Student: The target is an ATP-cone domain-containing protein from the Microgenomates group.

Target sequence: MNLQVIKRDGSIEEYSEFKIIRVMIAAGLKPDKAQSLTHLITKLLKSNSPLRVSSLEIRDKVIQELKKIDKDVVNLYSWYEKTKE

Starting nanobody, numbered sequentially along its chain: QVQLVESGGGLVQPRGSLRLSCAASGFLSNLFFVSWYRQAPGKEREMVSTIFIKVDLTNYSDSVKGRFTISRDNAKNTVYLHMNSLKPEDTAVYYCNAVYGGGNPWGQGTQVTVSS

Tutor: All structures and binding outcomes here are computed predictions, not measurements.

Student: The first step is L31D in the binder's CDR1, where Leu31 makes no steady target contact. Could it give a tighter hold?

Tutor: No, the predicted hold is far looser, with no reliable bound arrangement. Contacts don't explain this, though leucine may support the loop's shape.

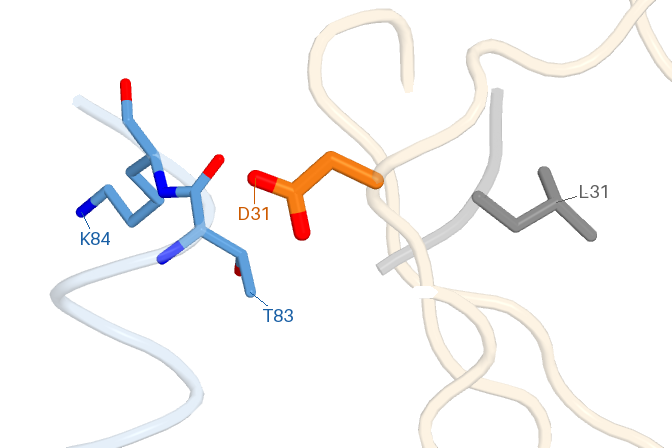
L31D overlaid on the earlier pose near target Thr83 and Lys84, with the old side chain gray, the new one orange and target residues blue. These views use one predicted model apiece and draw its polar contacts as dashes; a bond that most other predictions lack is treated as absent in the text.

Student: In CDR2, Lys54 touches target Thr83, and Val55 touches target Trp79. Does K54H/V55I bind better or worse than the running best?

Tutor: Far worse, by prediction, and the binder's placement becomes uncertain. Histidine may lack lysine's reach, or isoleucine may crowd the tryptophan; this step can't separate them.

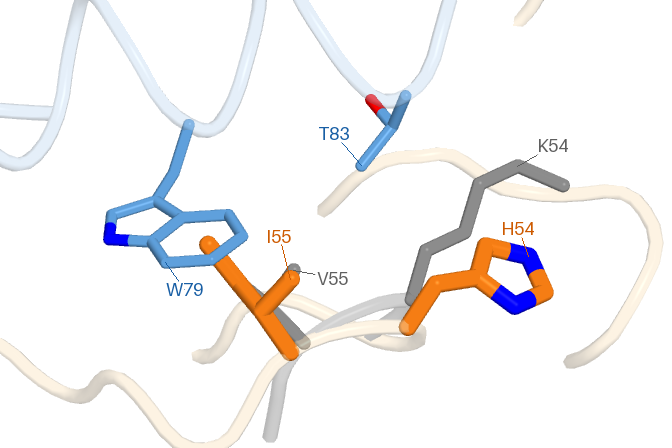
K54H/V55I overlaid on the earlier pose, with target Trp79 and Thr83.

Student: How would you classify K54R alone, at that same contact with target Thr83?

Tutor: Strongly detrimental to predicted affinity, with no dependable complex. The positive charge is retained, so arginine's broader tip may be the difficulty.

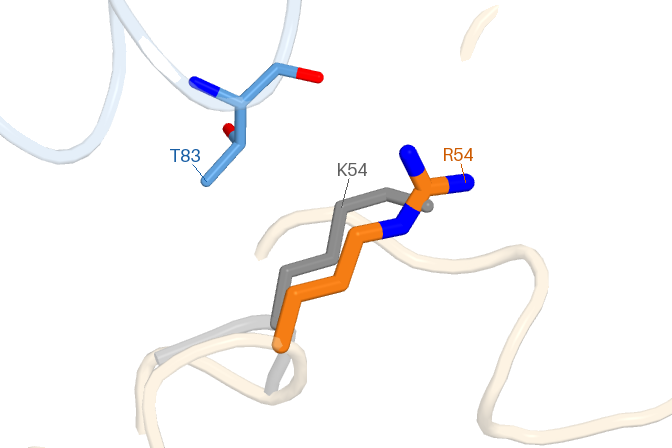
K54R overlaid on the earlier pose, with target Thr83.

Student: CDR2's Leu57 rests against target Leu76 and Trp79. Does L57Y weaken or strengthen binding?

Tutor: It greatly weakens modelled binding, leaving the new contacts unclear. A rigid aromatic ring probably fits this hydrophobic patch less well than leucine.

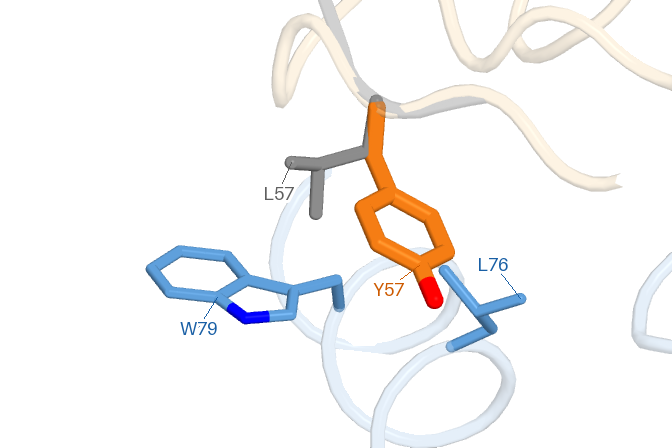
L57Y overlaid on the earlier pose, with target Leu76 and Trp79.

Student: CDR2's Thr50 and Asn59 hydrogen-bond to the target backbone at Ala26; Asn59 also bonds to the backbone of target Ala27 and touches Leu76. Is binding preserved in T50S/N59S?

Tutor: No, it's predicted to fall sharply, with no settled placement. Serine can hydrogen-bond, but it lacks threonine's methyl group and asparagine's reach, and either loss could matter.

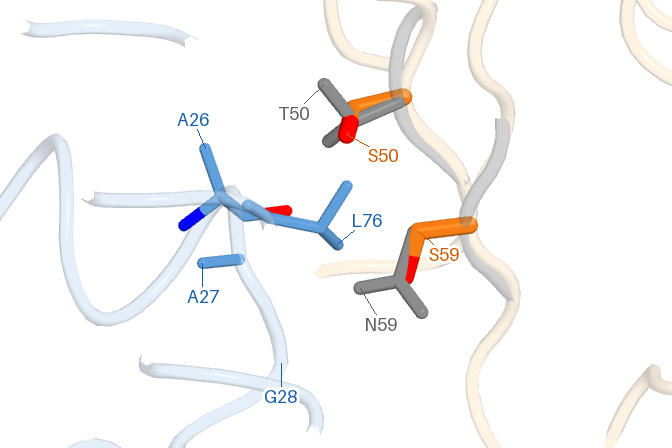
T50S/N59S overlaid on the earlier pose, with target Ala26, Ala27 and Leu76.

Student: Gly101 in CDR3 has no steady target contact. How would G101R change engagement?

Tutor: It strengthens predicted engagement and becomes the running best. Arg101 hydrogen-bonds to the backbone of target Lys84, probably thanks to its length. Binder Val99 and Asn104 also gain contact with target Arg22, while binder Phe32, Met47 and Phe52 lose touch with target Thr83, Ile25 and Ala26, respectively.

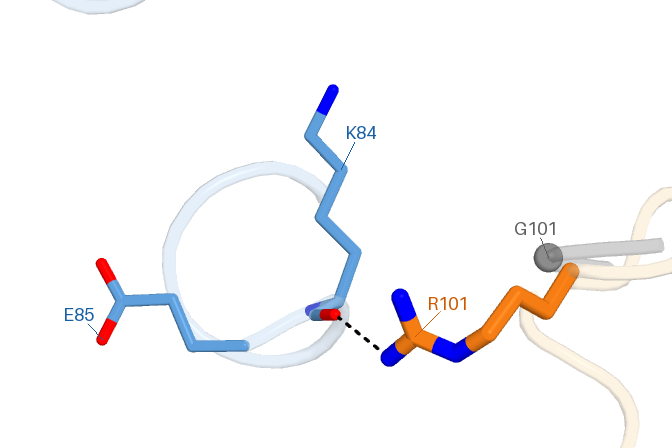
G101R with target Lys84 and Glu85.

Student: Binder Ser35 only grazes target Ala26, and Leu57 meets target Leu76 and Trp79. Could S35T/L57F tighten the hold?

Tutor: No, the expected hold is much looser, and no convincing complex emerges. Given L57Y, the ring is a plausible cause, though threonine may contribute.

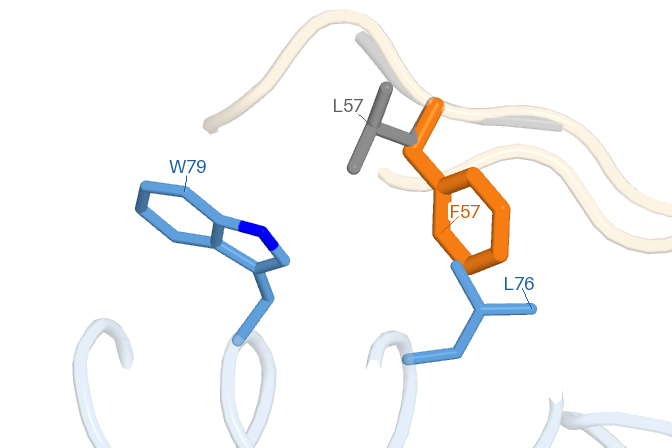
L57F overlaid on the earlier pose, with target Leu76 and Trp79.

Student: N59W/V99Q replaces the asparagine bonded to the target backbone and the valine touching target Arg22. Better or worse?

Tutor: Predicted binding is far worse, with no trustworthy geometry. Bulky tryptophan probably can't reproduce asparagine's hydrogen bonds, and glutamine makes a hydrophobic position polar.

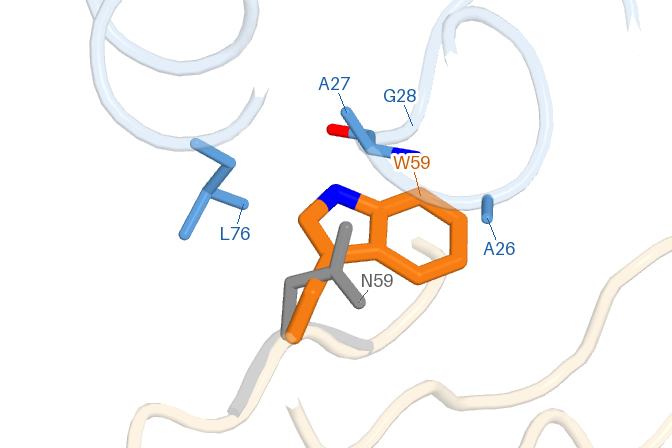
N59W overlaid on the earlier pose, with target Ala26, Ala27 and Leu76.

Student: CDR1's Phe32 lies against target Tyr80 and Lys84. Is F32R enhancing, neutral or detrimental?

Tutor: Severely detrimental to computed affinity, with the binder's position unresolved. Losing the ring while placing a positive charge near that lysine may be unfavorable.

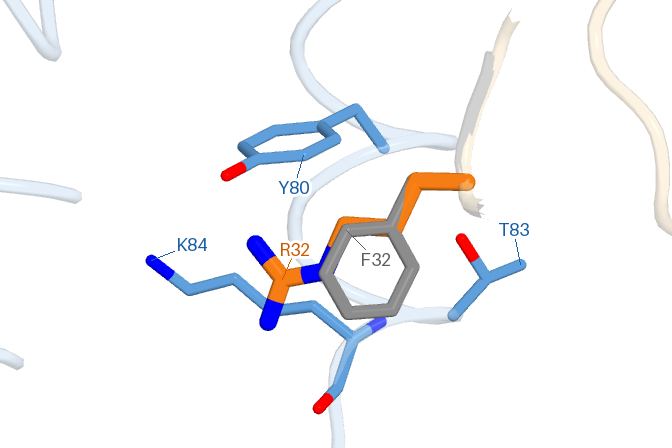
F32R overlaid on the earlier pose, with target Tyr80, Thr83 and Lys84.

Student: Binder Phe33 contacts target Val23, Ala26 and Tyr80, while Val55 contacts target Trp79. Does F33W/V55T weaken or strengthen binding?

Tutor: It weakens predicted binding substantially, and no clear arrangement remains. Tryptophan could be too large, or threonine too polar for valine's hydrophobic contact.

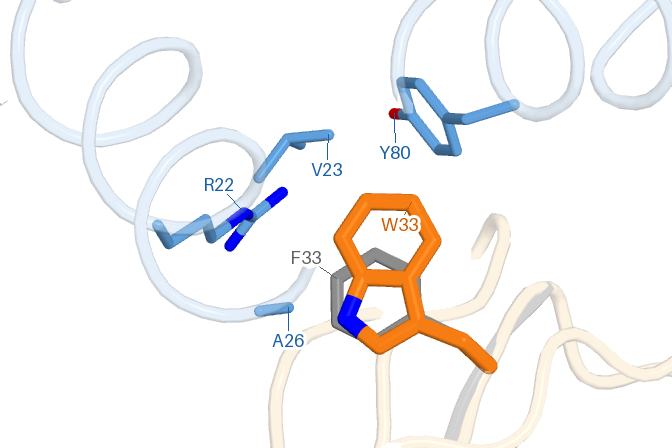
F33W overlaid on the earlier pose, with target Val23, Ala26 and Tyr80.

Student: Binder Asn104 touches and hydrogen-bonds to target Arg22, and Val55 still meets target Trp79. Does V55P/N104D preserve binding?

Tutor: No, modelled binding is greatly reduced, and the fit is uncertain. Aspartate could in principle pair with arginine, but proline may distort CDR2; either mutation could be responsible.

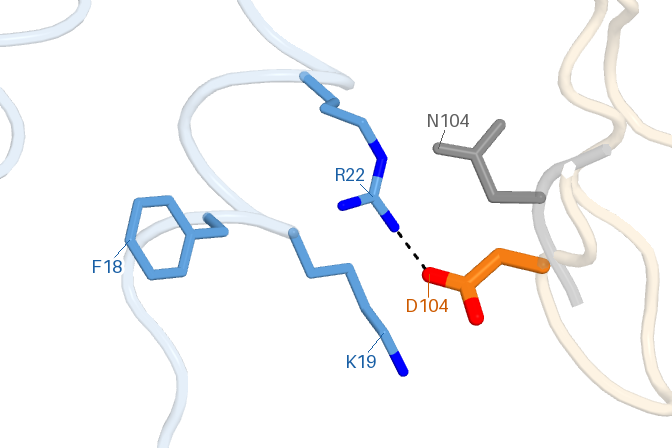
N104D with target Phe18, Lys19 and Arg22.

Student: Binder Asp56 has no steady target contact, and Val99 touches target Arg22. How would D56N/V99L change engagement?

Tutor: It strengthens predicted engagement, and both mutations join the running best. Leu99 reaches target Tyr80, which binder Phe33 stops touching, and binder Phe52 regains target Ala26. The longer hydrophobic side chain may fill the space better. Asn56 has no steady contact either, but removing a charge could also help.

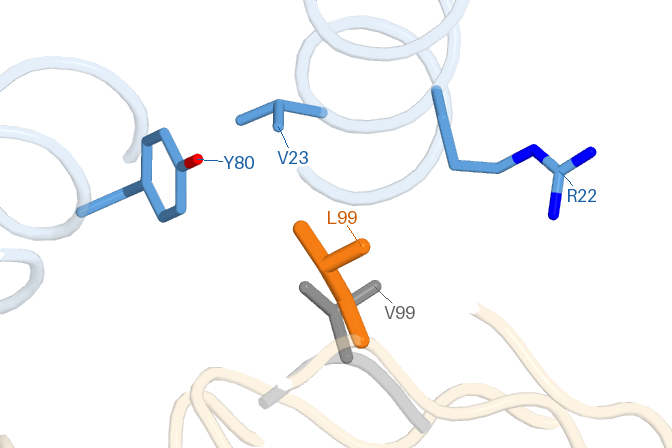
V99L with target Arg22, Val23 and Tyr80.

Student: Binder Phe32 meets target Tyr80 and Lys84, and Phe33 meets target Val23 and Ala26. Could F32Q/F33Y tighten the hold?

Tutor: Yes, the predicted hold is tighter, so both carry forward. Those contacts persist, and Gln32 adds hydrogen bonds to the backbone and side chain of target Thr83. Binder Arg101 loses its backbone bond, and Phe52 loses target Ala26. Glutamine's amide may explain the gain, but tyrosine's share isn't isolated.

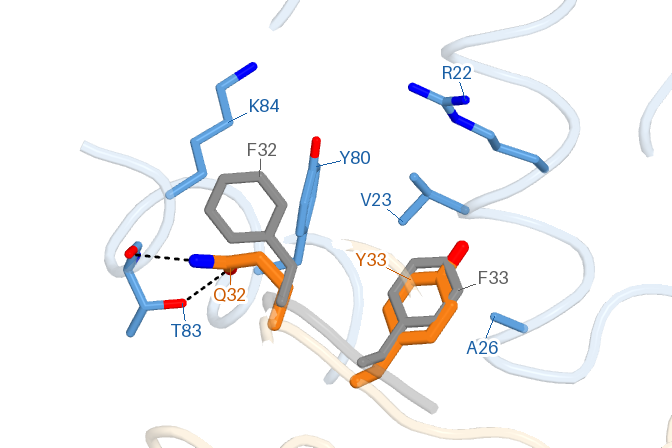
F32Q/F33Y with target Val23, Ala26, Tyr80, Thr83 and Lys84.

Student: Binder Thr50 sits against target Ala26 and bonds to its backbone, while Lys54 touches target Thr83. Is T50R/K54L better or worse than the running best?

Tutor: Far worse in predicted binding, with no reliable placement. Arginine may not fit threonine's small space, and leucine gives up lysine's charge and reach.

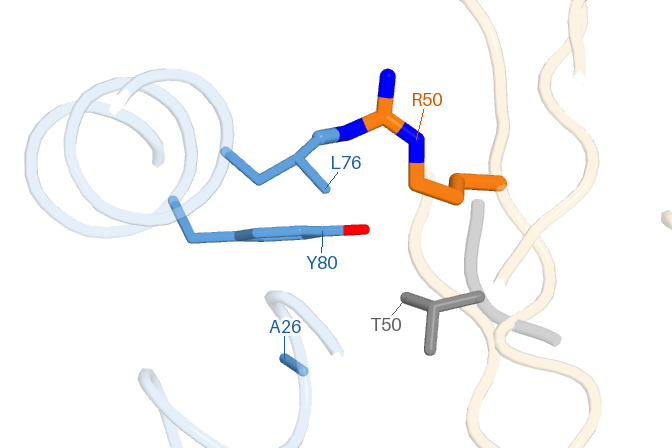
T50R with target Ala26, Leu76 and Tyr80.

Student: CDR2's Phe52 nestles among target Ala27, Leu76 and Tyr80. How would you classify F52M/K54R, which also changes the lysine beside target Thr83?

Tutor: Highly detrimental to expected affinity, leaving the complex ill-defined. K54R was damaging alone, so methionine's own effect is unknown.

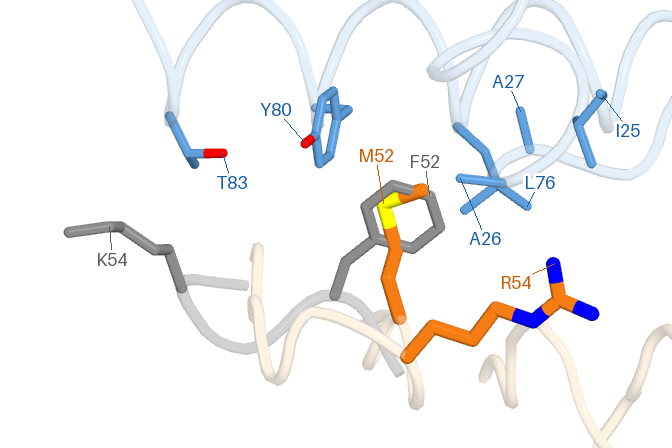
F52M/K54R with target Ala27, Leu76, Tyr80 and Thr83.

Student: Binder Tyr33 touches target Val23 and Ala26. Does Y33F/K54R, again replacing that lysine, weaken or strengthen binding?

Tutor: It greatly weakens predicted binding. Phe33 keeps those contacts, and Arg54 touches target Thr83 and bonds to its backbone, but binder Gln32 loses its bonds there. Arginine may compete with glutamine, though that can't explain its harm before Gln32 was present. Losing tyrosine's hydroxyl may matter too.

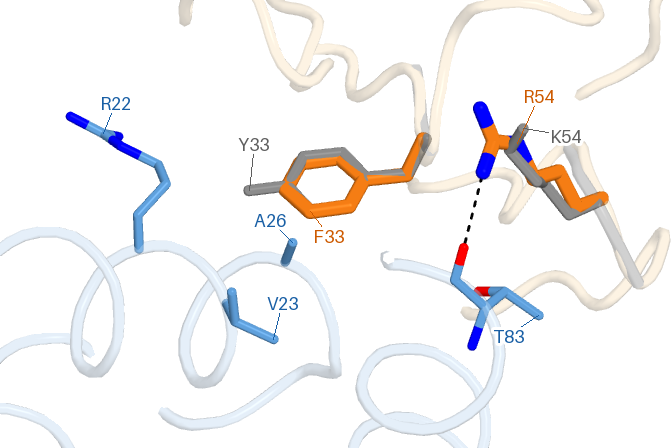
Y33F/K54R with target Val23, Ala26 and Thr83.

Student: Binder Asn104 leans against target Arg22. Is binding preserved with N104E?

Tutor: No, predicted binding is reduced. Glu104 forms a salt bridge with that arginine, so contacts alone don't explain the decline. Stripping water from the charges may cost more than pairing returns.

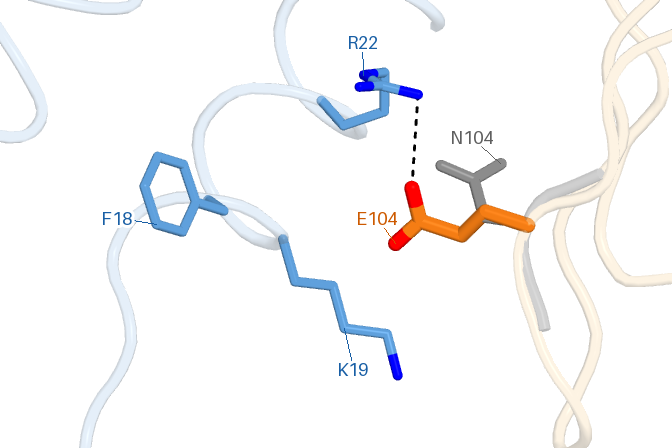
N104E with target Phe18, Lys19 and Arg22.

Student: Binder Ser35 just brushes target Ala26, and Lys54 contacts target Thr83. How would S35G/K54F change engagement?

Tutor: Modelled engagement is far weaker, with no dependable arrangement. Glycine may loosen the binder's backbone, or phenylalanine may be a poor substitute for flexible, charged lysine.

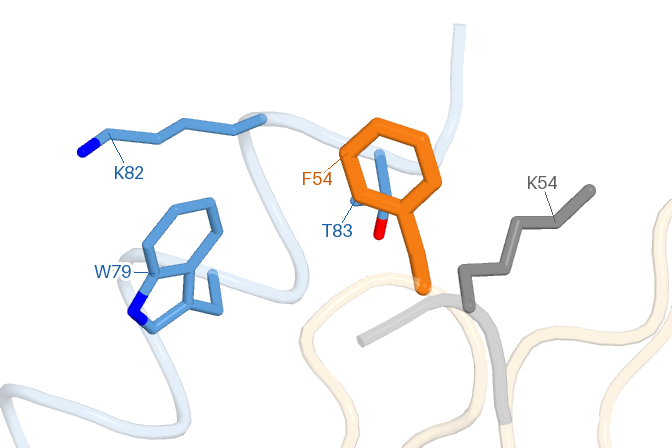
K54F overlaid on the earlier pose, with target Trp79, Lys82 and Thr83.

Student: Which design is best overall?

Tutor: The one carrying F32Q/F33Y/D56N/V99L/G101R, predicted to bind far better than the start, with a confidently modelled interface.

Final sequence: QVQLVESGGGLVQPRGSLRLSCAASGFLSNLQYVSWYRQAPGKEREMVSTIFIKVNLTNYSDSVKGRFTISRDNAKNTVYLHMNSLKPEDTAVYYCNALYRGGNPWGQGTQVTVSS

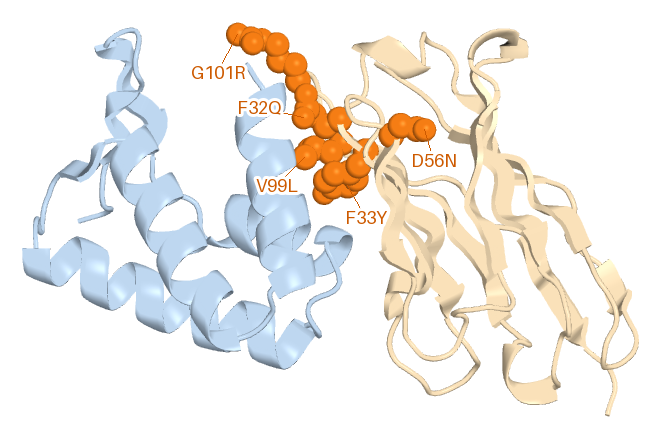
The final complex, with the target pale blue, the binder pale orange and side chains that differ from the start as orange spheres.

Student: What does this target want from a binder?

Tutor: The predictions favor closely fitted hydrophobic side chains against its helices. Binder Phe52, Val55, Leu57 and Leu99 cover target Leu76, Trp79 and Tyr80, while binder Tyr33 and Tyr37 cover target Val23, Ile25 and Ala26.

They also favor neutral hydrogen-bonding groups: binder Thr50 and Asn59 for the target backbone around Ala26 and Ala27, and Gln32 for target Thr83. On the binder, they support lysine at 54, arginine over glycine at 101, and asparagine over an acid at 104.

They argue against aspartate at 31, arginine at 32 or 54, and aromatic rings at 57. Resizing 50 or 59, replacing Val55 or putting tryptophan at 33 also looks risky, although that evidence comes only from paired mutations.